# Designing a minibinder against a PncC-family amidohydrolase

The target is a PncC-family amidohydrolase from Chitinophaga, possibly one domain of the full protein.

Target sequence: MIDHVNYIHDHCLANGLTVAVAESVTAGQLQLNFSRATNASQFFQGGITAYNTGQKVKHLQVEPIHALECNAVSQQVAIQMALGVCALFNSTVGIAATGYATPAPELGIYTLYAYYAITCKGLVLAAGKIVPIAKDPEEVMQEYAQKIIDACCRHFKERENMEAAEQIN

Starting binder, 73 residues: RYRFSSDDSRRIFRRMMELLEAHDDDGFERFVAEIEEEGELSAAQLRALFRVLLTAAPMDPEIARLLRRYIDR

Folding the sequences together gives this model.
């Protein structure tokens, strides 16, 4: 949603923040949405789609033993991807997603889900698991991206509200 | 009763990848021998690193054969 990424743009500029994104299951949907922000180059540093375990380890410093054990789909991997993409792009905010948009019966995966993480200056701002409503793989990927961007907006709004309350005191 | 640090596995992976990318097979084999002797990783953990390296390695048949030798031993 363009209004949500424009809000993130405004928040980042006001607070001296920049954003980079690390994708797997979302396959460029986060990158596309952030690139649609007005004047996106002012805050969006870029992103990477790391589509297998080795590439996540190589480019994002994901820990390889745990990643192999979980097929790179866990809350820990999402957090590591978000931290790693900050290092890769020199951004203050990292956003990452890893999960399933199609079943993987050979791995025992019959229900769809993704983990996401949002980090700011090395700390986890938000993290969680998304179970999609959509069934079609492309719609699932879009739903993940939208819900992650929504979560980012919610947490930035919460921080702004807390900062406003502190200034009154 | 061997434990490994997540920093150790990342450091070891990075060094192995550097040696493979440089086509320094002798250096790679010496480094693997050092890691095995030091006991920082179990044999199963080390095999996991070789499998992950195989997904990240260049499309080079010699590197893949080297990694598969360690995986299959």
């Amino acid at each position: 949603m363009i209004d949500h990424v424009n809000y993130i743009h405004d928040h980042c500029l006001a607070n001296g923040l920049t954003v980079a994104v690390a994708e797997s299951v979302t396959a460029g949907q986060l990158q596309l949405n952030f690139s649609r922000a007005t004047n996106a180059s002012q805050f969006f540093q870029g992103g990477i789609t790391a589509y297998n375990t080795g590439q996540k380890v190589k480019h994002l410093q994901v820990e390889p033993i745990h990643a192999l054990e979980c097929n790179a789909v866990s809350q820990q991997v999402a957090i590591q991807m978000a931290l790693g993409v900050c290092a890769l792009f020199n951004s203050t905010v990292g956003i990452a997603a890893t999960g399933y948009a199609t079943p993987a019966p050979e791995l025992g995966i019959y229900t769809l889900y993704a983990y996401y993480a949002i980090t700011c200056k090395g700390l986890v701002l938000a993290a969680g698991k998304i179970v999609p409503i959509a069934k079609d793989p492309e719609e699932v990927m879009q739903e993940y991206a939208q819900k992650i961007i929504d979560a980012c907006c919610r947490h930035f709004k919460e921080r702004e509200n807390m900062e406003a309350a502190e200034q009154i005191n | 009763r061997y434990r490994f640090s997540s920093d150790d596995s990342r450091r070891i992976f990075r060094r192995m990848m550097e040696l493979l990318e440089a086509h320094d097979d002798d250096g790679f084999e010496r480094f693997v021998a050092e890691i095995e002797e030091e006991g920082e990783l179990s044999a199963a953990q080390l095999r996991a690193l070789f499998r992950v390296l195989l997904t990240a390695a260049p499309m080079d048949p010699e590197i893949a054969r080297l990694l598969r030798r360690y995986i299959d031993r």

The site runs from target Asn52 to Leu68. Val57, Pro64, Ile65 and Leu68 offer nonpolar surface, while Lys58, Gln61 and Glu63 offer charged or polar groups. The binder meets it mainly with helices 1 and 3.

All structures and binding outcomes here are computer predictions, not measurements. Each design is made from the running best, initially the starting binder, and compared with it. Mutations always belong to the binder.

## Design 1: A56S

Q: Binder Ala56, in helix 3, rests against target Gly54. What does serine do here?

A: The design is expected to be a weaker binder and is set aside. Ser56 still meets Gly54 but makes no hydrogen bond to the target, so its hydroxyl may be partly buried without compensation.

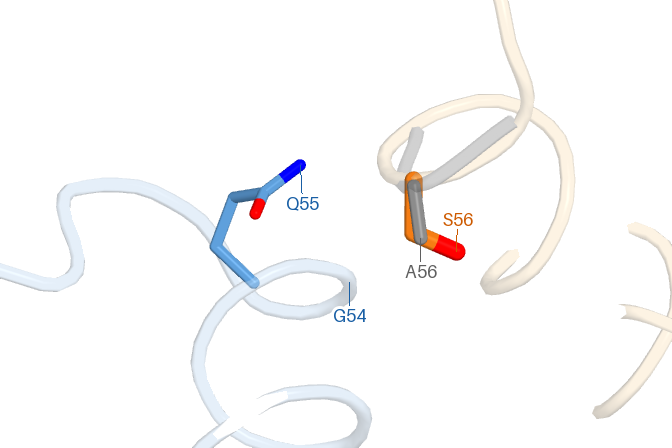
A56S beside target Gly54 and Gln55, with the old side chain gray, the new one orange and target residues blue. Here and below, any dashes link polar atoms that lie close in one sampled model; the text goes by what most predictions agree on, which may be fewer bonds.

## Design 2: S9N and E21W

Q: In helix 1, Ser9 hydrogen-bonds to target Glu63 and touches Pro64, while Glu21 forms a salt bridge with target Lys58. How do asparagine and tryptophan fare in their places?

A: A much weaker binder is expected, and both mutations are dropped. The model finds no reliable placement for this design. Tryptophan cannot form the salt bridge and asparagine may fit poorly, but their effects cannot be separated.

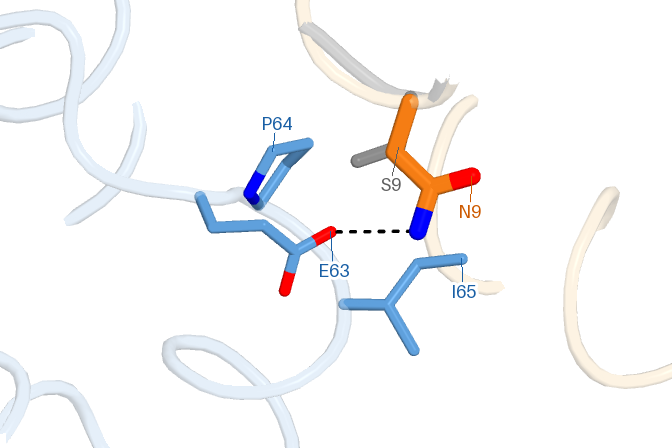
S9N with target Glu63, Pro64 and Ile65.

## Design 3: R3P and R10L

Q: Loop residue Arg3 has no lasting target contact. Arg10, in helix 1, hydrogen-bonds to the backbone of target Gln61 and lies against Glu63. What follows from proline at 3 and leucine at 10?

A: This is expected to be a stronger binder and becomes the running best. Pro3 stays off the target. Leu10 nestles against target Gln61, Glu63 and Pro64, while binder Phe13 loses touch with Pro64. Nonpolar packing may outweigh the lost hydrogen bond, though neither mutation is tested alone here.

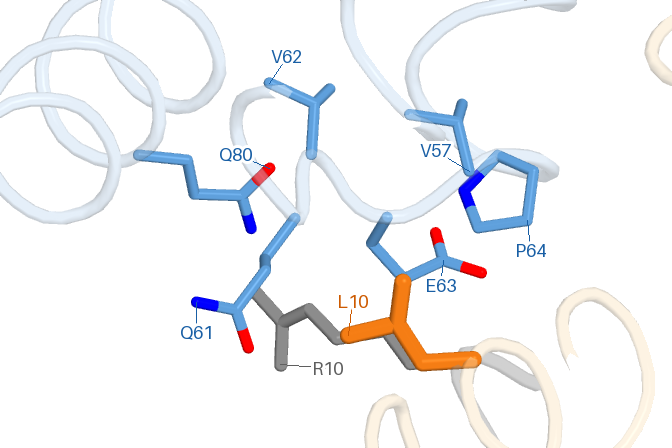
R10L among target Gln61, Glu63, Pro64 and their neighbors.

## Design 4: T55Q

Q: Binder Thr55, in helix 3, hydrogen-bonds to the backbone of target Gly54 and, through its own backbone, to target Asn52. What does glutamine change?

A: Expected binding is about the same, so threonine stays. Glutamine keeps the Gly54 bond, leans on Asn52 and makes a backbone hydrogen bond to target Gln55. Binder Ala56 also reaches target Lys58. These rearrangements seem to balance out.

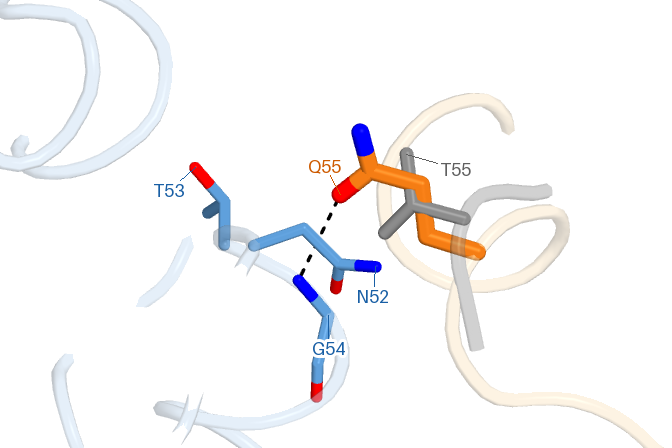
T55Q next to target Asn52, Thr53 and Gly54.

## Design 5: A48W

Q: Ala48, in helix 3, only grazes target Ile65 and Leu68. What happens with tryptophan?

A: The result is expected to be a much weaker binder, and alanine remains. Trp48 presses on target Ile65, Leu68 and Glu69. Despite the added contact, its large ring probably keeps the helix from seating well.

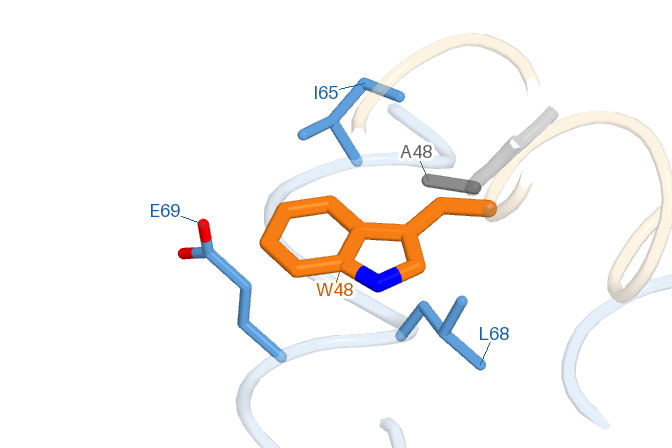
A48W with target Ile65, Leu68 and Glu69.

## Design 6: R14N

Q: Arg14, in helix 1, hydrogen-bonds to target Gln61. How does asparagine compare?

A: A stronger binder is expected, and N14 is carried forward in the new running best. Asn14 keeps the bond to Gln61, and binder Phe13 regains target Pro64. A shorter side chain may make the same bond while giving up less freedom of movement.

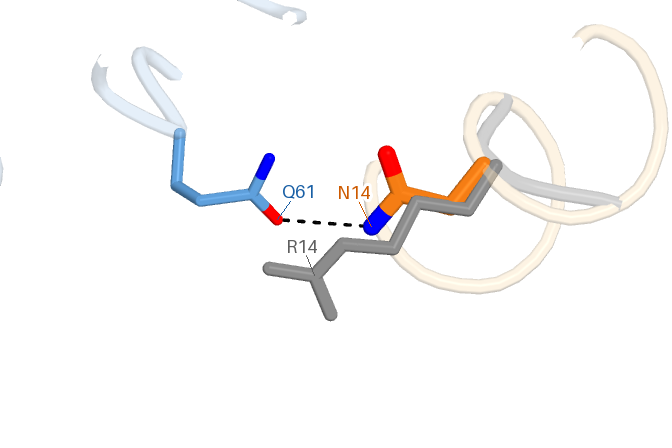
R14N beside target Gln61.

## Design 7: T55Q

Q: With Asn14 in place, binder Thr55 still bonds to target Asn52 and Gly54. What does glutamine do in this setting?

A: Expected binding is essentially unchanged, and the running best stands. Glutamine hydrogen-bonds to the backbones of target Thr53 and Gly54. Binder Val52 gains target Val57 and Ala56 gains Lys58, but Phe13 loses Pro64. Either polar side chain appears adequate.

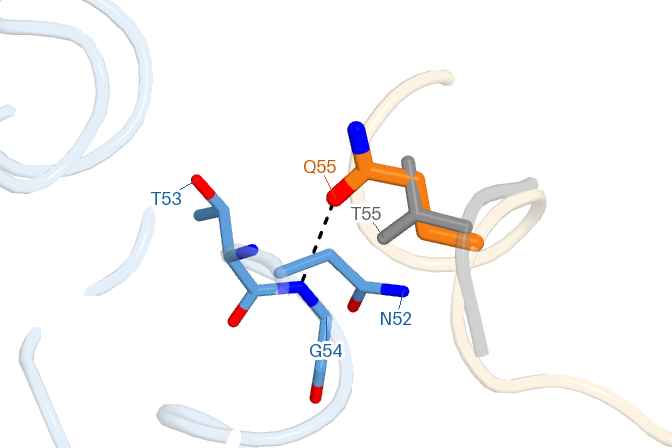
T55Q alongside target Asn52, Thr53 and Gly54.

## Design 8: L49F

Q: Leu49, in helix 3, sits against target Pro64 and Ile65. What is the effect of phenylalanine?

A: It is expected to give a much weaker binder and is not kept. Phe49 touches the same residues, but binder Gln45, Arg51 and Val52 lose target Ile65, Leu68 and Pro64, respectively. The ring likely wedges helix 3 away.

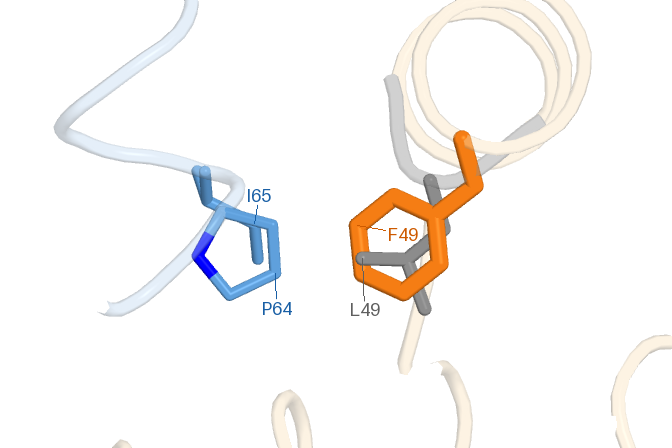
L49F against target Pro64 and Ile65.

## Design 9: F13L

Q: Phe13, in helix 1, covers target Val57 and Pro64. How does leucine perform?

A: This design is expected to be a much weaker binder, so Phe13 stays. Leu13 reaches both residues. Binder Met17 gains target Lys58 and Val52 gains Val57, while Arg51 loses Leu68. The contacts alone do not explain the drop; leucine may fill the space less completely.

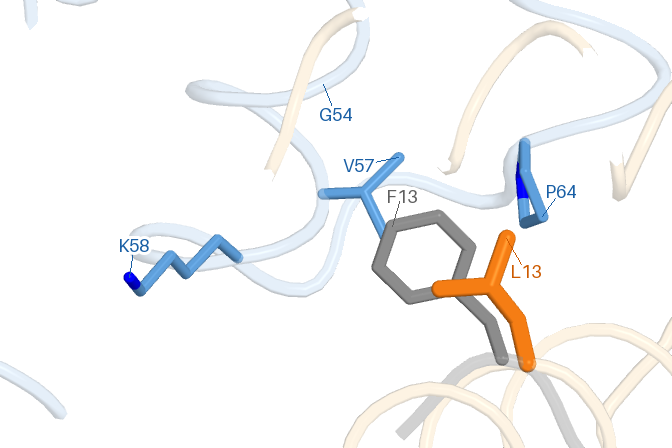
F13L with target Gly54, Val57, Lys58 and Pro64.

## Design 10: L10Q

Q: Binder Leu10 lies against target Gln61, Glu63 and Pro64. What does glutamine bring?

A: A weaker binder is expected, and leucine is retained. Gln10 hydrogen-bonds to the Gln61 backbone and touches Gln61, Val62 and Glu63, but leaves Pro64. As with the original arginine, that bond seems worth less than nonpolar contact with the proline.

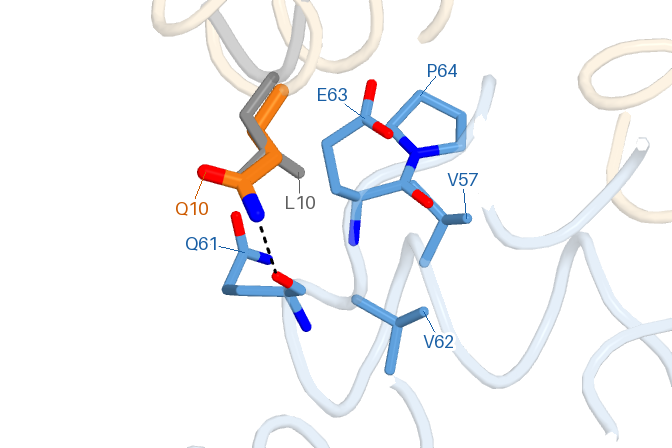
L10Q near target Gln61, Val62, Glu63 and Pro64.

## Design 11: F13H

Q: Histidine replaces binder Phe13, the ring over target Val57 and Pro64. What is the outcome?

A: The design is expected to be a much weaker binder and is discarded. His13 holds only Val57. Binder Val52 gains target Val57, but Leu10 loses Glu63 and Thr55 its bond to Asn52. A smaller, polar ring probably suits this greasy patch poorly.

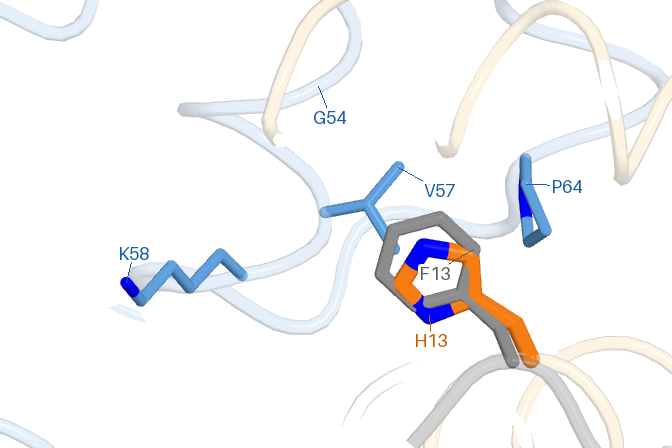
F13H with target Gly54, Val57, Lys58 and Pro64.

## Design 12: P3E

Q: Binder Pro3 sits in a loop with no persistent target contact. How does glutamate compare?

A: Binding is expected to be much the same, and proline stays. Glu3 also remains clear of the target. This suggests that Leu10, more than Pro3, drove the gain in design 3.

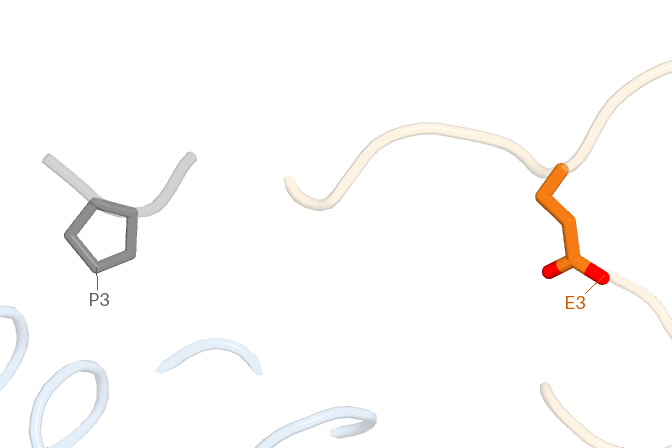
P3E, with the old binder laid onto the new pose and no target residue near enough to draw.

## Design 13: P3D and L10Q

Q: Binder Pro3 is off the interface, while Leu10 meets target Gln61, Glu63 and Pro64. What do aspartate at 3 and glutamine at 10 do together?

A: They are expected to make a much weaker binder, and neither is kept. Asp3 brushes target Gln76, and Gln10 touches and hydrogen-bonds to Gln61 alone. Binder Phe13 loses target Pro64, while Val52 gains Val57. The drop exceeds that of L10Q alone, so Asp3 may add to it, for unclear reasons.

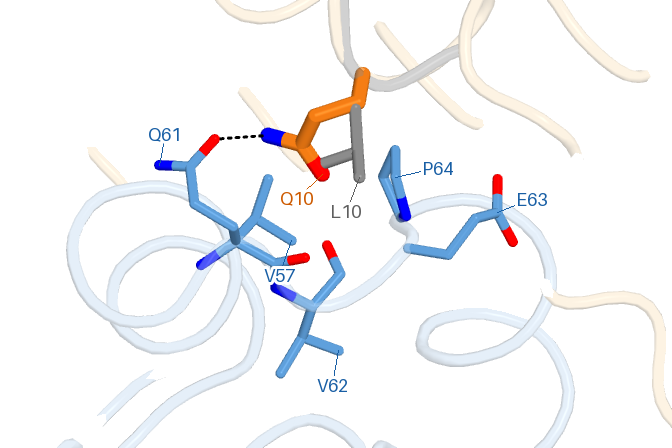
L10Q among target Val57, Gln61, Val62, Glu63 and Pro64.

## Design 14: L10F

Q: Phenylalanine takes the place of binder Leu10, beside target Gln61, Glu63 and Pro64. How does it fare?

A: A much weaker binder is expected, so Leu10 remains. No dependable bound arrangement emerges. Being nonpolar is apparently not enough, and the rigid ring may not fit where leucine does.

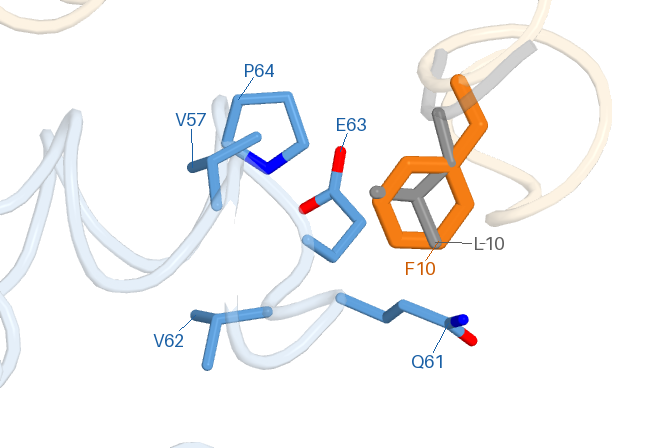
L10F with target Gln61, Glu63, Pro64 and nearby residues.

## Design 15: F13Y and V52L

Q: Binder Phe13 contacts target Val57 and Pro64, and Val52, in helix 3, contacts Thr53, Pro64 and Leu68. What happens with tyrosine at 13 and leucine at 52?

A: The pair is expected to yield a much weaker binder and is rejected. Tyr13 keeps its partners, while Leu52 trades Pro64 for Gly54. Binder Ser9, Leu10 and Arg51 lose target Ile65, Glu63 and Leu68, respectively. Added bulk may crowd the center, but neither mutation can be singled out.

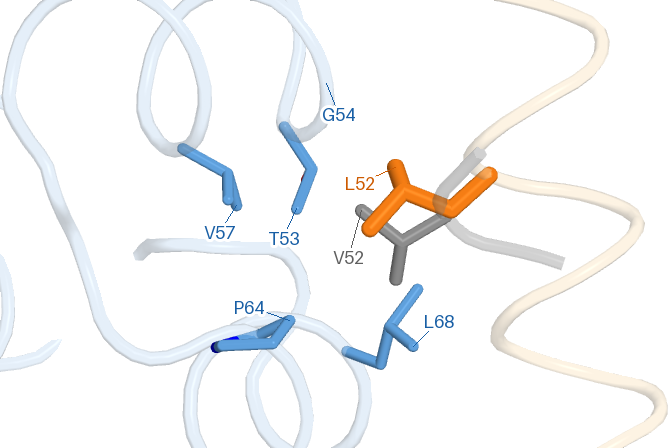
V52L amid target Thr53, Gly54, Val57, Pro64 and Leu68.

## Design 16: M17L

Q: Met17, in helix 1, makes no consistent contact with the target. What does leucine do?

A: It is expected to make a stronger binder, which becomes the running best. Leu17 settles against target Lys58, probably along its hydrocarbon stem. Binder Val52 gains target Val57, and the backbone bond of Thr55 moves from target Asn52 to Gln55. Leucine may extend the nonpolar packing without crowding it.

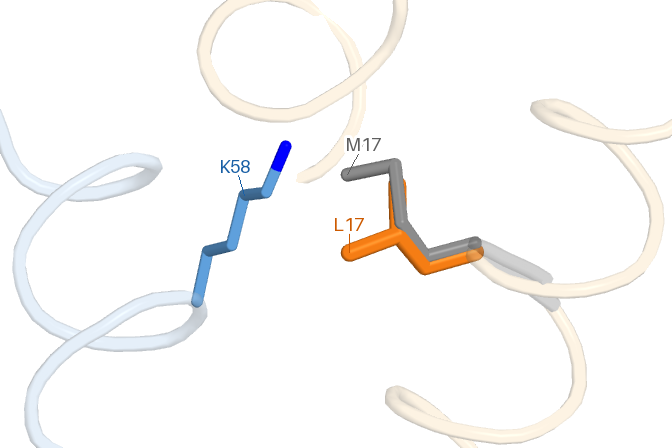
M17L beside target Lys58.

## Design 17: L49V and T55Q

Q: Binder Leu49 touches target Pro64 and Ile65. Binder Thr55 touches target Asn52 and bonds to Gly54 and Gln55. How do valine at 49 and glutamine at 55 compare?

A: Expected binding hardly moves, and the running best is unchanged. Val49 touches only Ile65, while the new glutamine keeps threonine's contacts and adds a bond to the backbone of target Thr53. Since T55Q was neutral earlier, valine seems tolerated at 49.

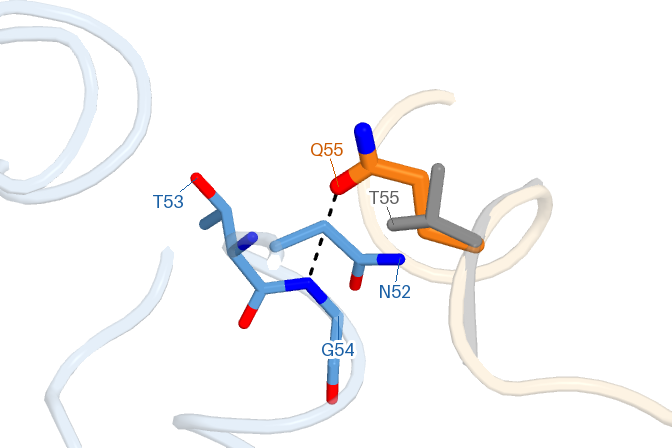
T55Q near target Asn52, Thr53 and Gly54.

## Design 18: L49Y

Q: Tyrosine replaces binder Leu49, over target Pro64 and Ile65. What results?

A: This is expected to be a much weaker binder, and leucine stays. Tyr49 retains both contacts and binder Ser9 gains packing against target Glu63, but Leu10 loses Glu63 and Pro64. As with phenylalanine, the ring probably displaces neighboring parts of the interface.

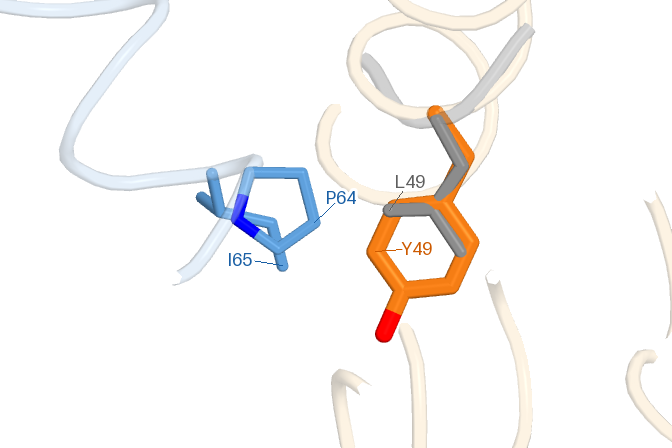
L49Y against target Pro64 and Ile65.

## What this target wants from a binder

The best overall is design 16, carrying R3P, R10L, R14N and M17L. It is expected to be a much stronger binder than the start, and its interface is modelled with confidence.

Final sequence: RYPFSSDDSLRIFNRMLELLEAHDDDGFERFVAEIEEEGELSAAQLRALFRVLLTAAPMDPEIARLLRRYIDR

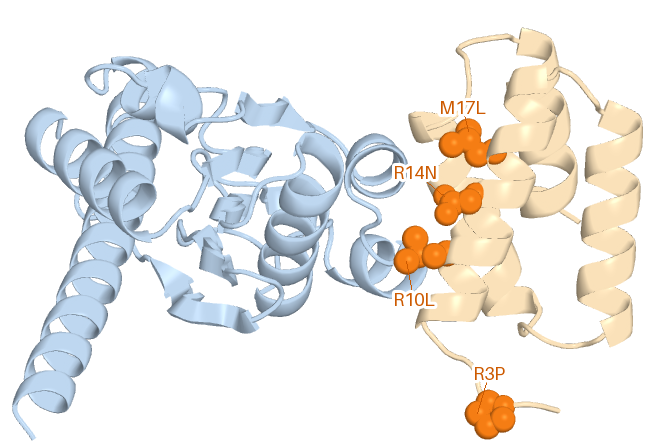
The whole final complex, with the target pale blue, the binder pale orange and side chains that differ from the start as orange spheres.

The predictions favor closely fitted nonpolar side chains around target Val57, Pro64, Ile65 and Leu68: binder leucine at 10, phenylalanine at 13, and leucine or perhaps valine at 49. Binder Val52 sits centrally, though it is never varied alone. Leucine at 17 extends the packing to target Lys58.

At the edges, the favored design pairs binder Asn14 with target Gln61, and retains the Ser9 hydrogen bond to target Glu63 and the Glu21 salt bridge to target Lys58, whose separate contributions are untested. Binder position 55 accepts threonine or glutamine, position 3 accepts proline or glutamate, and alanine is preferred at 48 and 56.

The predictions argue against aromatic rings at binder positions 10, 48 and 49, glutamine at 10, leucine or histidine at 13, and serine at 56. On this surface, fit appears to matter more than added contact.